# A nanobody against FliW, side chain by side chain

The starting design is a 113-residue nanobody that sits with all three CDR loops, and some of its framework, against the flagellar assembly factor FliW from Paenibacillus. All structures and binding effects here are computed, and would need experiments to confirm them.

Target sequence: MIVQSTRFGEIDVSDEQLITFEAGIFGFETNRRYALLQLDNEDPTFHVLQSLSDADLAFVIAEPFLFEPAYEFELPKAISEQLEIKNEGDTQVFGIVSVRAKDNVTMNLKAPIILNKKRNKAAQIILESTNHPIRHSLIKGGA

Starting design: DVQLQASGGGSVQAGGSLRLSCVASQNLSSALSVGWYRQVPGSQRERVALITLLRTTVAGSVEGRFTISRDNAKNSIYLQMNNLKPEDSAVYYCRAFWDFLYWGQGTQVTVSS

A model of the two together, with the target as the first chain:
């Protein structure tokens, strides 16, 4: 199918790339269908969620543990049931990345996106019982 | 408008060296990735080398011969190409990603036998 993006133009996406957020993403709850795009097949560090219905709406995402190996949380049972997760290996976790001016690149570690890779269903959740920051800097000496 | 200006291409004999430069109009220190790609006519653009927030990678075909670097103070990305082969002949493009992808205009590299 062809998806329109102001960032990337017309994109031909396969059905396996189509992700459903039944409750949407916070602040964008009416946008429930996205294409999951990988910018470089040889380095999967960053992905993009491109709205199927709003060409101007897209989110840059990445797996938080690539930047914070100790990142962890307990997935609420209600969310696991909503996403039809059967095996932990079927899940993938993303944080939304924000690029701002002057060395300001952050990831939202407080409200991760949980994807069931087998069903292509996802949800954004808020980790109320942890102190994970909303604006975790990705730029500080990443060594 | 972000602009990437690539330069440093040219003609060289096999075994020679070239250094490509790319100057960005936007601060590179916040870029999620910067890299060099190449394309021969009729083929897809292929990755040559990439710097991300996490790592630097190079294509297997140029490993040990090409080195990518950047100088954030000069807003510049470099590709040092050593021991060039005729197979390396292509148009070379720099690319930068903040939250949009931006491409340079390309610079031709021609390696003769």
């Amino acid at each position: 199918m062809i998806v329109q993006s102001t960032r990337f133009g017309e994109i031909d996406v396969s059905d396996e790339q189509l992700i459903t957020f039944e409750a949407g993403i916070f602040g964008f709850e009416t946008n429930r269908r996205y294409a999951l795009l990988q910018l470089d097949n040889e380095d999967p560090t960053f992905h993009v969620l491109q709205s199927l219905s709003d060409a101007d709406l897209a989110f840059v995402i990445a797996e938080p543990f690539l930047f914070e190996p100790a990142y962890e949380f307990e997935l609420p049972k209600a969310i696991s049931e909503q996403l039809e997760i059967k095996n932990e290996g079927d899940t993938q976790v993303f944080g939304i990345v924000s690029v701002r001016a002057k060395d300001n690149v952050t990831m939202n570690l407080k409200a991760p996106i949980i994807l069931n890779k087998k069903r292509n269903k996802a949800a954004q959740i808020i980790l109320e019982s942890t102190n994970h920051p909303i604006r975790h800097s990705l730029i500080k000496g990443g060594a | 408008d972000v602009q990437l200006q690539a330069s440093g291409g040219g003609s060289v004999q096999a075994g020679g060296s070239l250094r490509l430069s790319c100057v960005a109009s936007q601060n590179l220190s916040s870029a999620l990735s910067v890299g060099w790609y190449r394309q021969v006519p009729g083929s897809q653009r292929e990755r040559v080398a990439l710097i991300t927030l996490l790592r630097t990678t190079v294509a297997g075909s140029v490993e040990g011969r090409f080195t990518i670097s950047r100088d954030n103070a000069k807003n510049s990305i470099y590709l040092q190409m050593n021991n060039l082969k005729p197979e390396d002949s292509a148009v070379y493009y720099c690319r930068a990603f903040w939250d949009f992808l931006y491409w340079g205009q390309g610079t031709q590299v021609t390696v003769s036998s």

Numbering is sequential along each chain, with no antibody scheme applied. In CDR1, L32 rests on the target's F46, V97, V99 and V105. In CDR2, L53 and L54 share the target's F67, while R55 and framework residues Y37 and R47 meet an acidic target loop bearing D40, E42 and D43. CDR3 stretches from the target's L39 and V60 to its R7 and F8. Each trial alters the parent sequence, meaning the best design so far.

## CDR2 and CDR3

What does T57K/R95P do, with a lysine in CDR2 and a proline at the base of CDR3? Predicted affinity falls sharply. In the parent, T57 only grazes the target's D43, and R95 its L39 and D40. The variant cannot be placed reliably on the target. Proline may distort the loop's base, but the two changes cannot be separated.

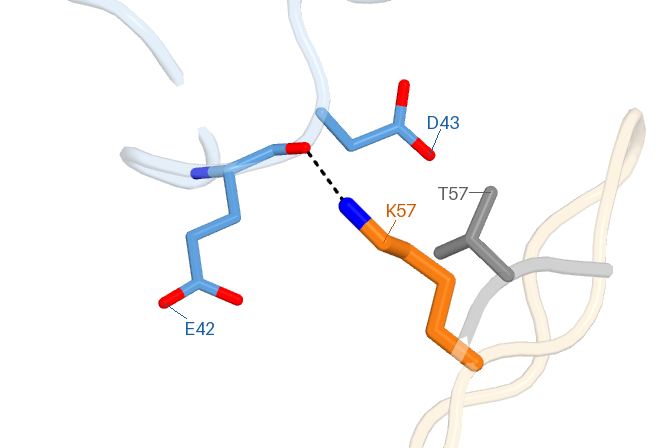
T57K near the target's E42 and D43, with the old side chain gray, the new one orange and target residues blue. These views use one predicted model apiece and draw its polar contacts as dashes; the discussion ignores those that don't recur across predictions.

How does CDR3 respond to D99F/F100A? The variant is far less likely to bind, by the model. The binder's D99 had made a backbone hydrogen bond to the target's R7, and F100 had leaned on the same arginine. With no dependable binding mode afterward, we cannot tell whether the added ring or the removed one matters more.

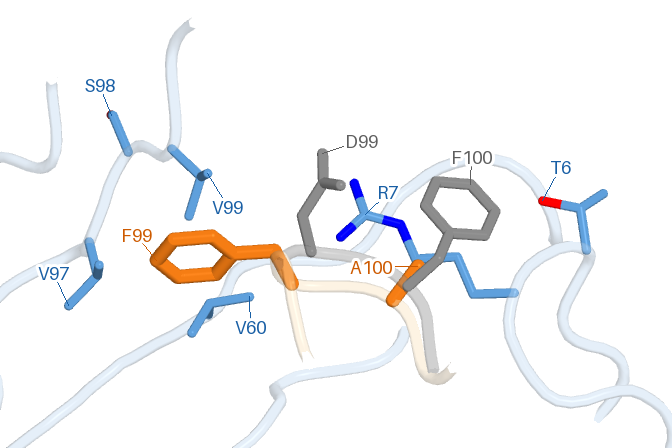
D99F/F100A laid onto the earlier design's pose, with the target's R7, V97, S98 and V99.

What about R55S/L101Y, one change in each loop? It is predicted to bind worse. Serine gives up R55's salt bridge to the target's D43 and hydrogen bond to T45, probably being too short to reach. Tyrosine leaves L101's place on the target's F8 to lie against L39 and hydrogen-bond to its backbone. The binder's D99 also loses its bond to the target's R7, so the cost could come from either loop.

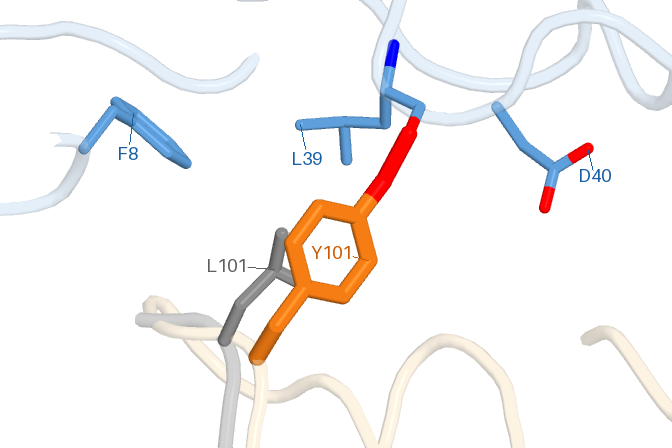
L101Y with the target's F8, L39 and D40.

## The edge of CDR1 and the body of CDR3

Does N27Y, in CDR1, make a difference? Predicted affinity is essentially unchanged, and the parent stays. Asparagine had only brushed the target's D103, whereas tyrosine lies against K102. A ring can suit lysine's long hydrocarbon stem, but here the contact seems to add little.

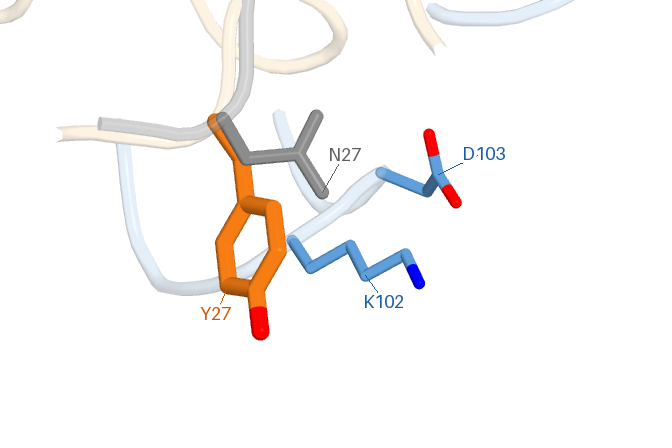
N27Y beside the target's K102 and D103.

What comes of F97L/F100Y in CDR3? It is about level with the parent by the score, and is set aside. Where the binder's F97 touched the target's L39 and V60, leucine touches L39 and F46. Y100 rests on the target's R7 just as phenylalanine did, so the interface keeps much the same chemistry.

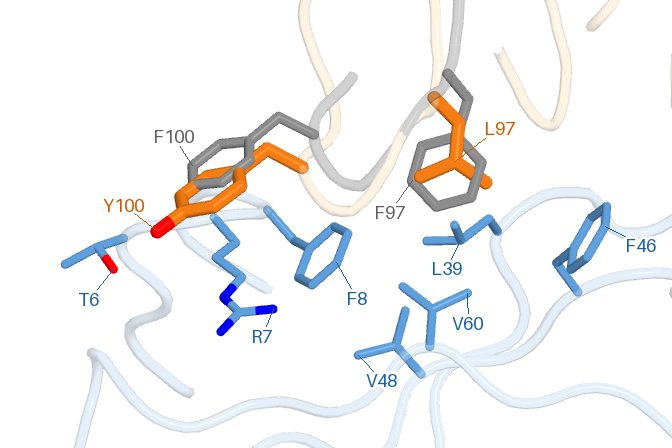
F97L/F100Y with the target's R7, F8, L39, F46 and V60.

And F97L by itself? Predicted affinity rises, and this becomes the parent sequence. Leucine keeps the target's L39 and lets go of V60. In the framework, Y37 moves from the target's D40 to E42, and R47 gains a hydrogen bond to the E42 backbone. The contacts offer no clear explanation, though a smaller side chain may let the binder settle more comfortably. Comparison with the previous trial suggests that F100Y offset the benefit.

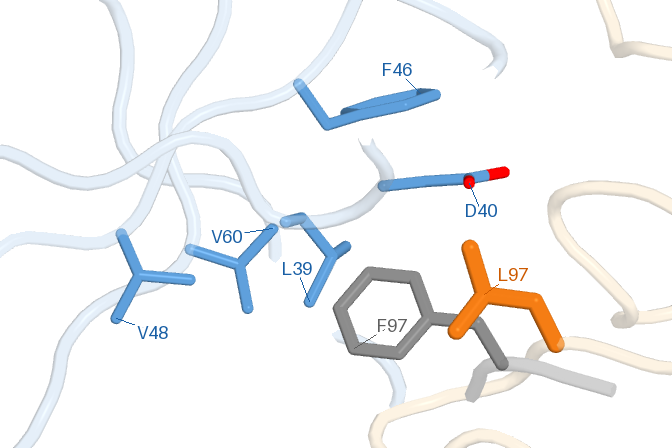
F97L among the target's L39, F46, V48 and V60.

What happens with D99N/F100S, also in CDR3? The pair is predicted to stabilize the complex and is carried forward. In the current parent, the binder's D99 scarcely reaches the target's R7 and V99. N99 bonds to R7 through its own backbone, lies against V99 and hydrogen-bonds to that valine's backbone. Unlike aspartate, asparagine has a side chain that can donate a hydrogen bond, which may suit this spot. S100 still touches the target's R7 without a ring, and the binder's Y37 and R47 now both engage the target's D40. Neither change can claim the gain alone.

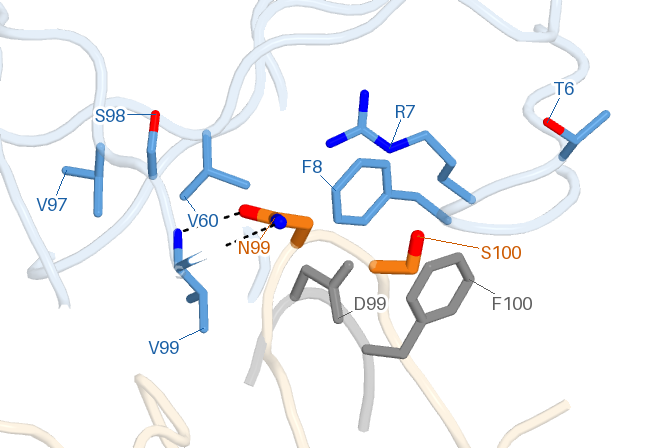
D99N/F100S with the target's R7, F8, V97, S98 and V99.

## The acidic loop and the neighboring hydrophobic patch

Where does S30N/R55L, in CDR1 and CDR2, take the design? Predicted affinity drops steeply. S30 had rested on the target's D103, and asparagine now hydrogen-bonds to the backbone of the target's R100, A101 and D103. Leucine, however, keeps neither of R55's links to the target's D43 and T45. The binder shifts, and its N27 and S29 lose their bonds to the target's D103. New hydrogen bonds evidently need not mean a better complex.

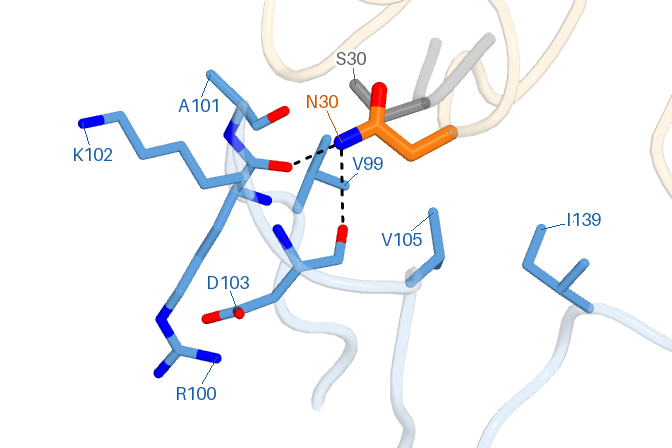
S30N beside the target's R100, A101, K102 and D103.

How does T52H/R95V fare, in CDR2 and CDR3? It is far inferior by the score. T52 was only loosely near the target's D43, T45 and F46, while histidine reaches D40 and D43 and hydrogen-bonds to D40. The binder's Y37 loses its own bond to that aspartate. Valine gives up the hydrogen bond that R95 makes to the target's L39 backbone in this parent. Either the displaced contact or the missing arginine could be responsible.

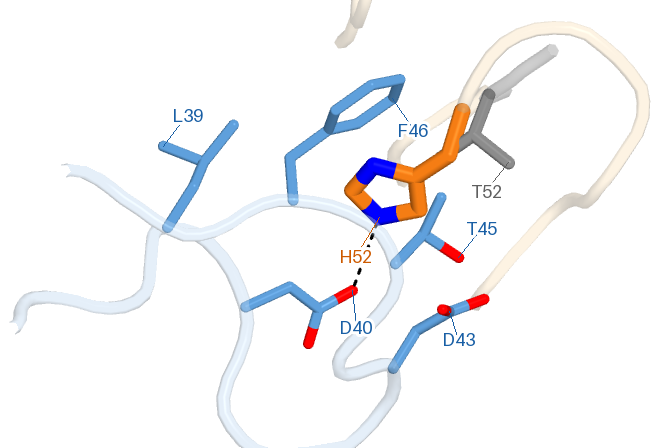
T52H with the target's D40, D43, T45 and F46.

What of two modest changes, L32V/S100T, in CDR1 and CDR3? The variant is predicted to bind much worse. L32 spans the target's F46, V60, V97, V99 and V105, but the shorter valine reaches only F46 and V105. Threonine preserves serine's contact with the target's R7 and adds a hydrogen bond. An underfilled hydrophobic patch is the likelier cause, although the trial does not isolate it.

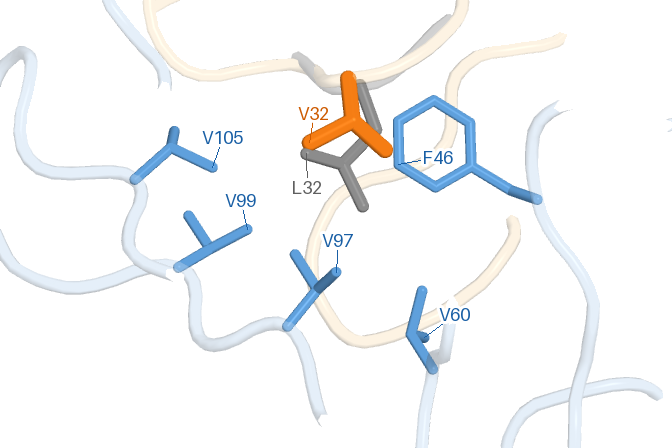
L32V against the target's F46, V60, V97, V99 and V105.

What does R55L do without a partner change? It is predicted to destabilize the complex severely. The salt bridge to the target's D43 and the hydrogen bond to T45 vanish, and leucine finds nothing lasting in their place. Elsewhere, the binder's R95 takes over from R47 in pairing with the target's D40. R55L is thus costly without S30N, and the acidic loop appears to favor a long, positive side chain here.

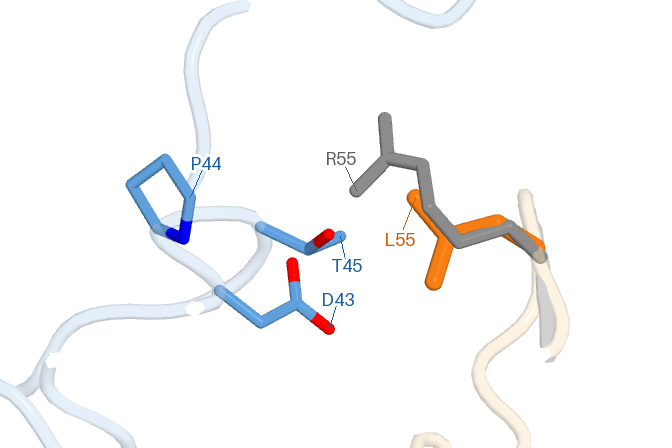
R55L near the target's D43, P44 and T45.

And the same substitution in CDR3, R95L? Binding becomes far less likely, by the model. Leucine cannot replace arginine's hydrogen bond to the target's L39 backbone, and the binder's L97 slips off the target's F46. R95 seemed marginal at the start, yet it may help seat CDR3 while supplying positive charge near the acidic loop. Its removal could also account for the outcomes with proline and valine.

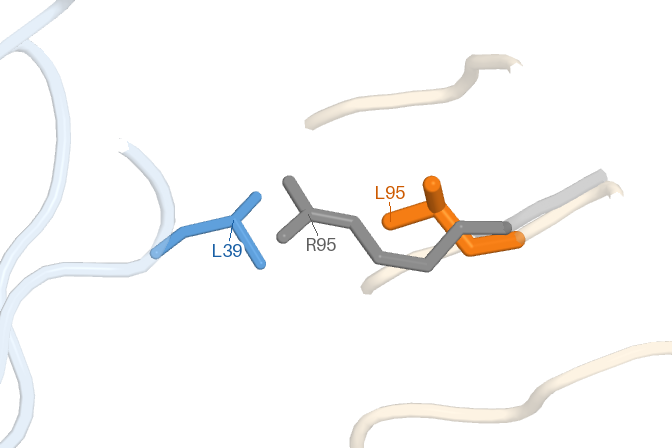
R95L beside the target's L39.

## The target's R7 loop and the binder's three CDRs

How is S100D/L101F received in CDR3? Predicted affinity falls. Aspartate might seem a natural partner for the target's R7, but it hardly touches the arginine that serine rested on. Phenylalanine turns to the target's D40, abandoning L101's contact with F8 and its backbone-to-backbone bond with R7. The binder's N27 and S29 also lose the target's D103. As with tyrosine, a ring at position 101 goes with departure from the target's F8, though again in the company of another change.

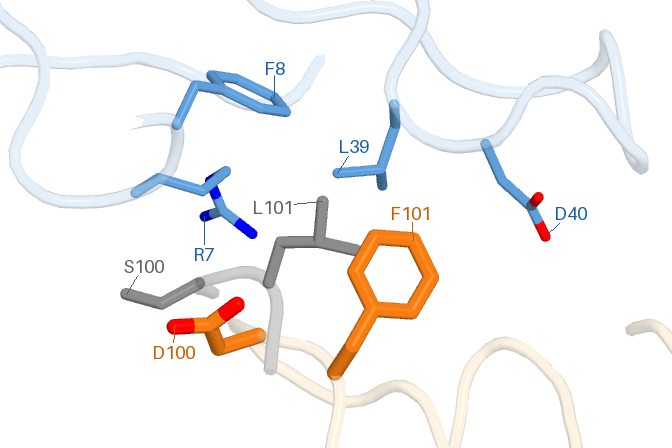
S100D/L101F with the target's R7, F8, L39 and D40.

What follows from N27Y/T52N, in CDR1 and CDR2? It is predicted to bind better and becomes the parent sequence. Y27 trades asparagine's hydrogen bond to the target's D103 for contact with K102. Where T52 was barely engaged, N52 hydrogen-bonds to the target's D43 and T45, and the binder's S30 gains bonds to the backbone of the target's A101 and D103. A compact amide plausibly fits the acidic loop well. Since N27Y was neutral earlier, T52N is the likelier contributor, but that comparison used a different parent and T52N is untested alone.

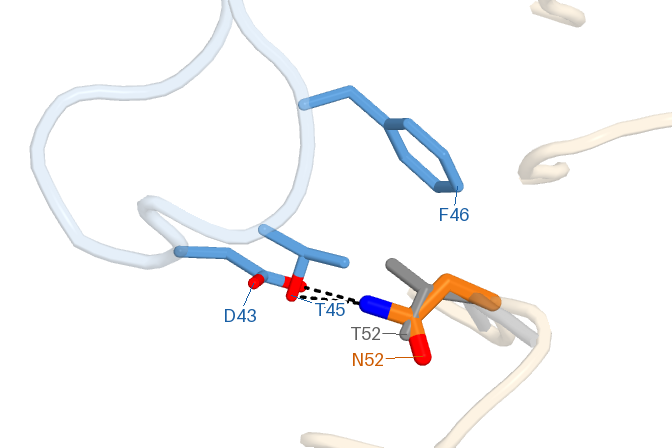
T52N with the target's D43, T45 and F46.

What is the effect of another arginine in CDR2, L53R? The variant is markedly inferior by the score. Leucine sits among the target's F46, F67 and L138, and arginine retains the rings but loses L138. In CDR1, S30's new bonds disappear and L32 leaves the target's V105. A charge is probably costly in this nonpolar site, however well it serves at nearby position 55.

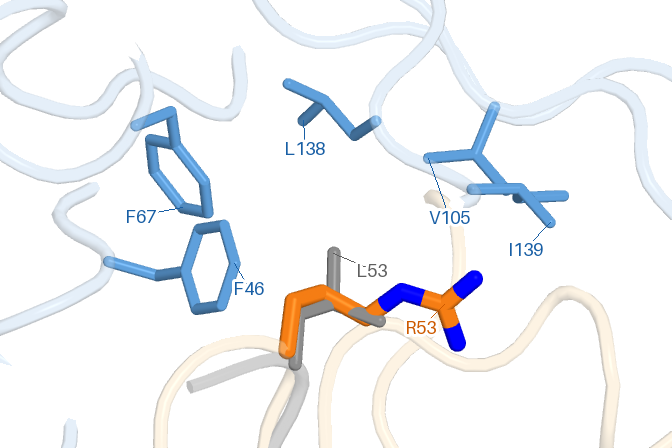
L53R among the target's F46, F67, L138 and I139.

What does L97F/L101V do to CDR3? Predicted affinity falls a long way. The restored phenylalanine adds the target's V60 to leucine's contacts with L39 and F46. Valine moves to the target's L39, giving up F8 and the backbone bond with R7, and the binder's R55 loses its salt bridge to the target's D43. Both changes are suspect, since leucine was preferred at 97 before, and every replacement at 101 has left the target's F8.

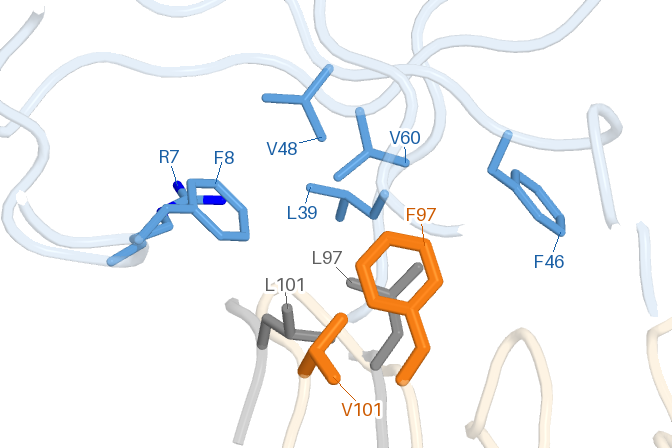
L97F/L101V with the target's R7, F8, L39, F46 and V60.

How does the complex take L32I/N52F, in CDR1 and CDR2? It is predicted to be strongly destabilized. L32 had covered the target's F46, V97, V99 and V105, and N52 had hydrogen-bonded to D43 and T45. The model finds no trustworthy placement for the variant. Phenylalanine's ring cannot make those bonds, and isoleucine's earlier branch may fit the patch poorly, but their shares are unknown.

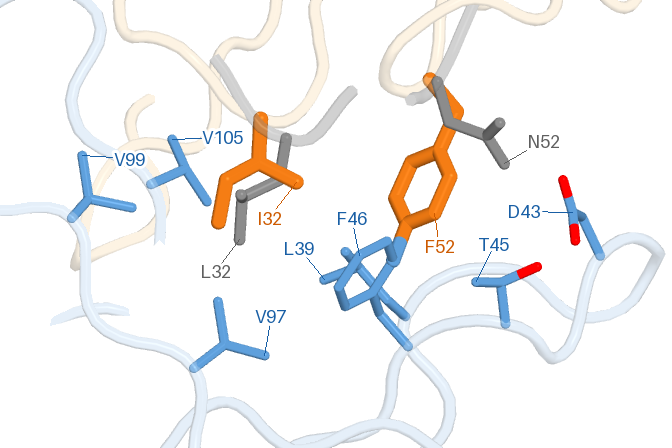
L32I/N52F with the target's D43, T45, F46, V97, V99 and V105.

## What FliW wants from a binder

The best design carries N27Y/T52N/F97L/D99N/F100S. It is predicted to bind far better than the start, with a confidently modelled interface.

Final design: DVQLQASGGGSVQAGGSLRLSCVASQYLSSALSVGWYRQVPGSQRERVALINLLRTTVAGSVEGRFTISRDNAKNSIYLQMNNLKPEDSAVYYCRALWNSLYWGQGTQVTVSS

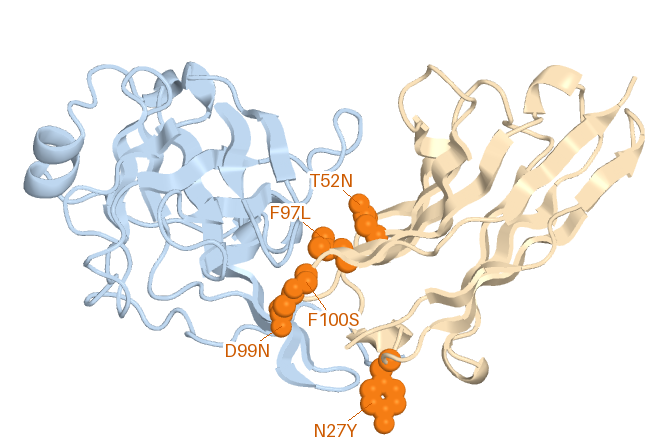
The final complex, with the target pale blue, the binder pale orange and side chains that differ from the start as orange spheres.

On the hydrophobic surface around the target's F46, the predictions favor leucine at binder positions 32, 53 and 97, with L54 and W98 as untested neighbors. At the acidic loop they favor arginine at 55 and 95 and a small hydrogen-bonding residue such as asparagine at 52, alongside framework Y37 and R47. Near the target's R7 and F8, they favor N99 and S100 as a pair, followed by L101. Tyrosine at 27 appears tolerated, with no demonstrated benefit of its own.

The clearest things to avoid, each predicted to be costly alone, are leucine in place of R55 or R95 and arginine at 53. Paired changes also caution against valine or isoleucine at 32, rings at 52, and anything that draws position 101 away from the target's F8.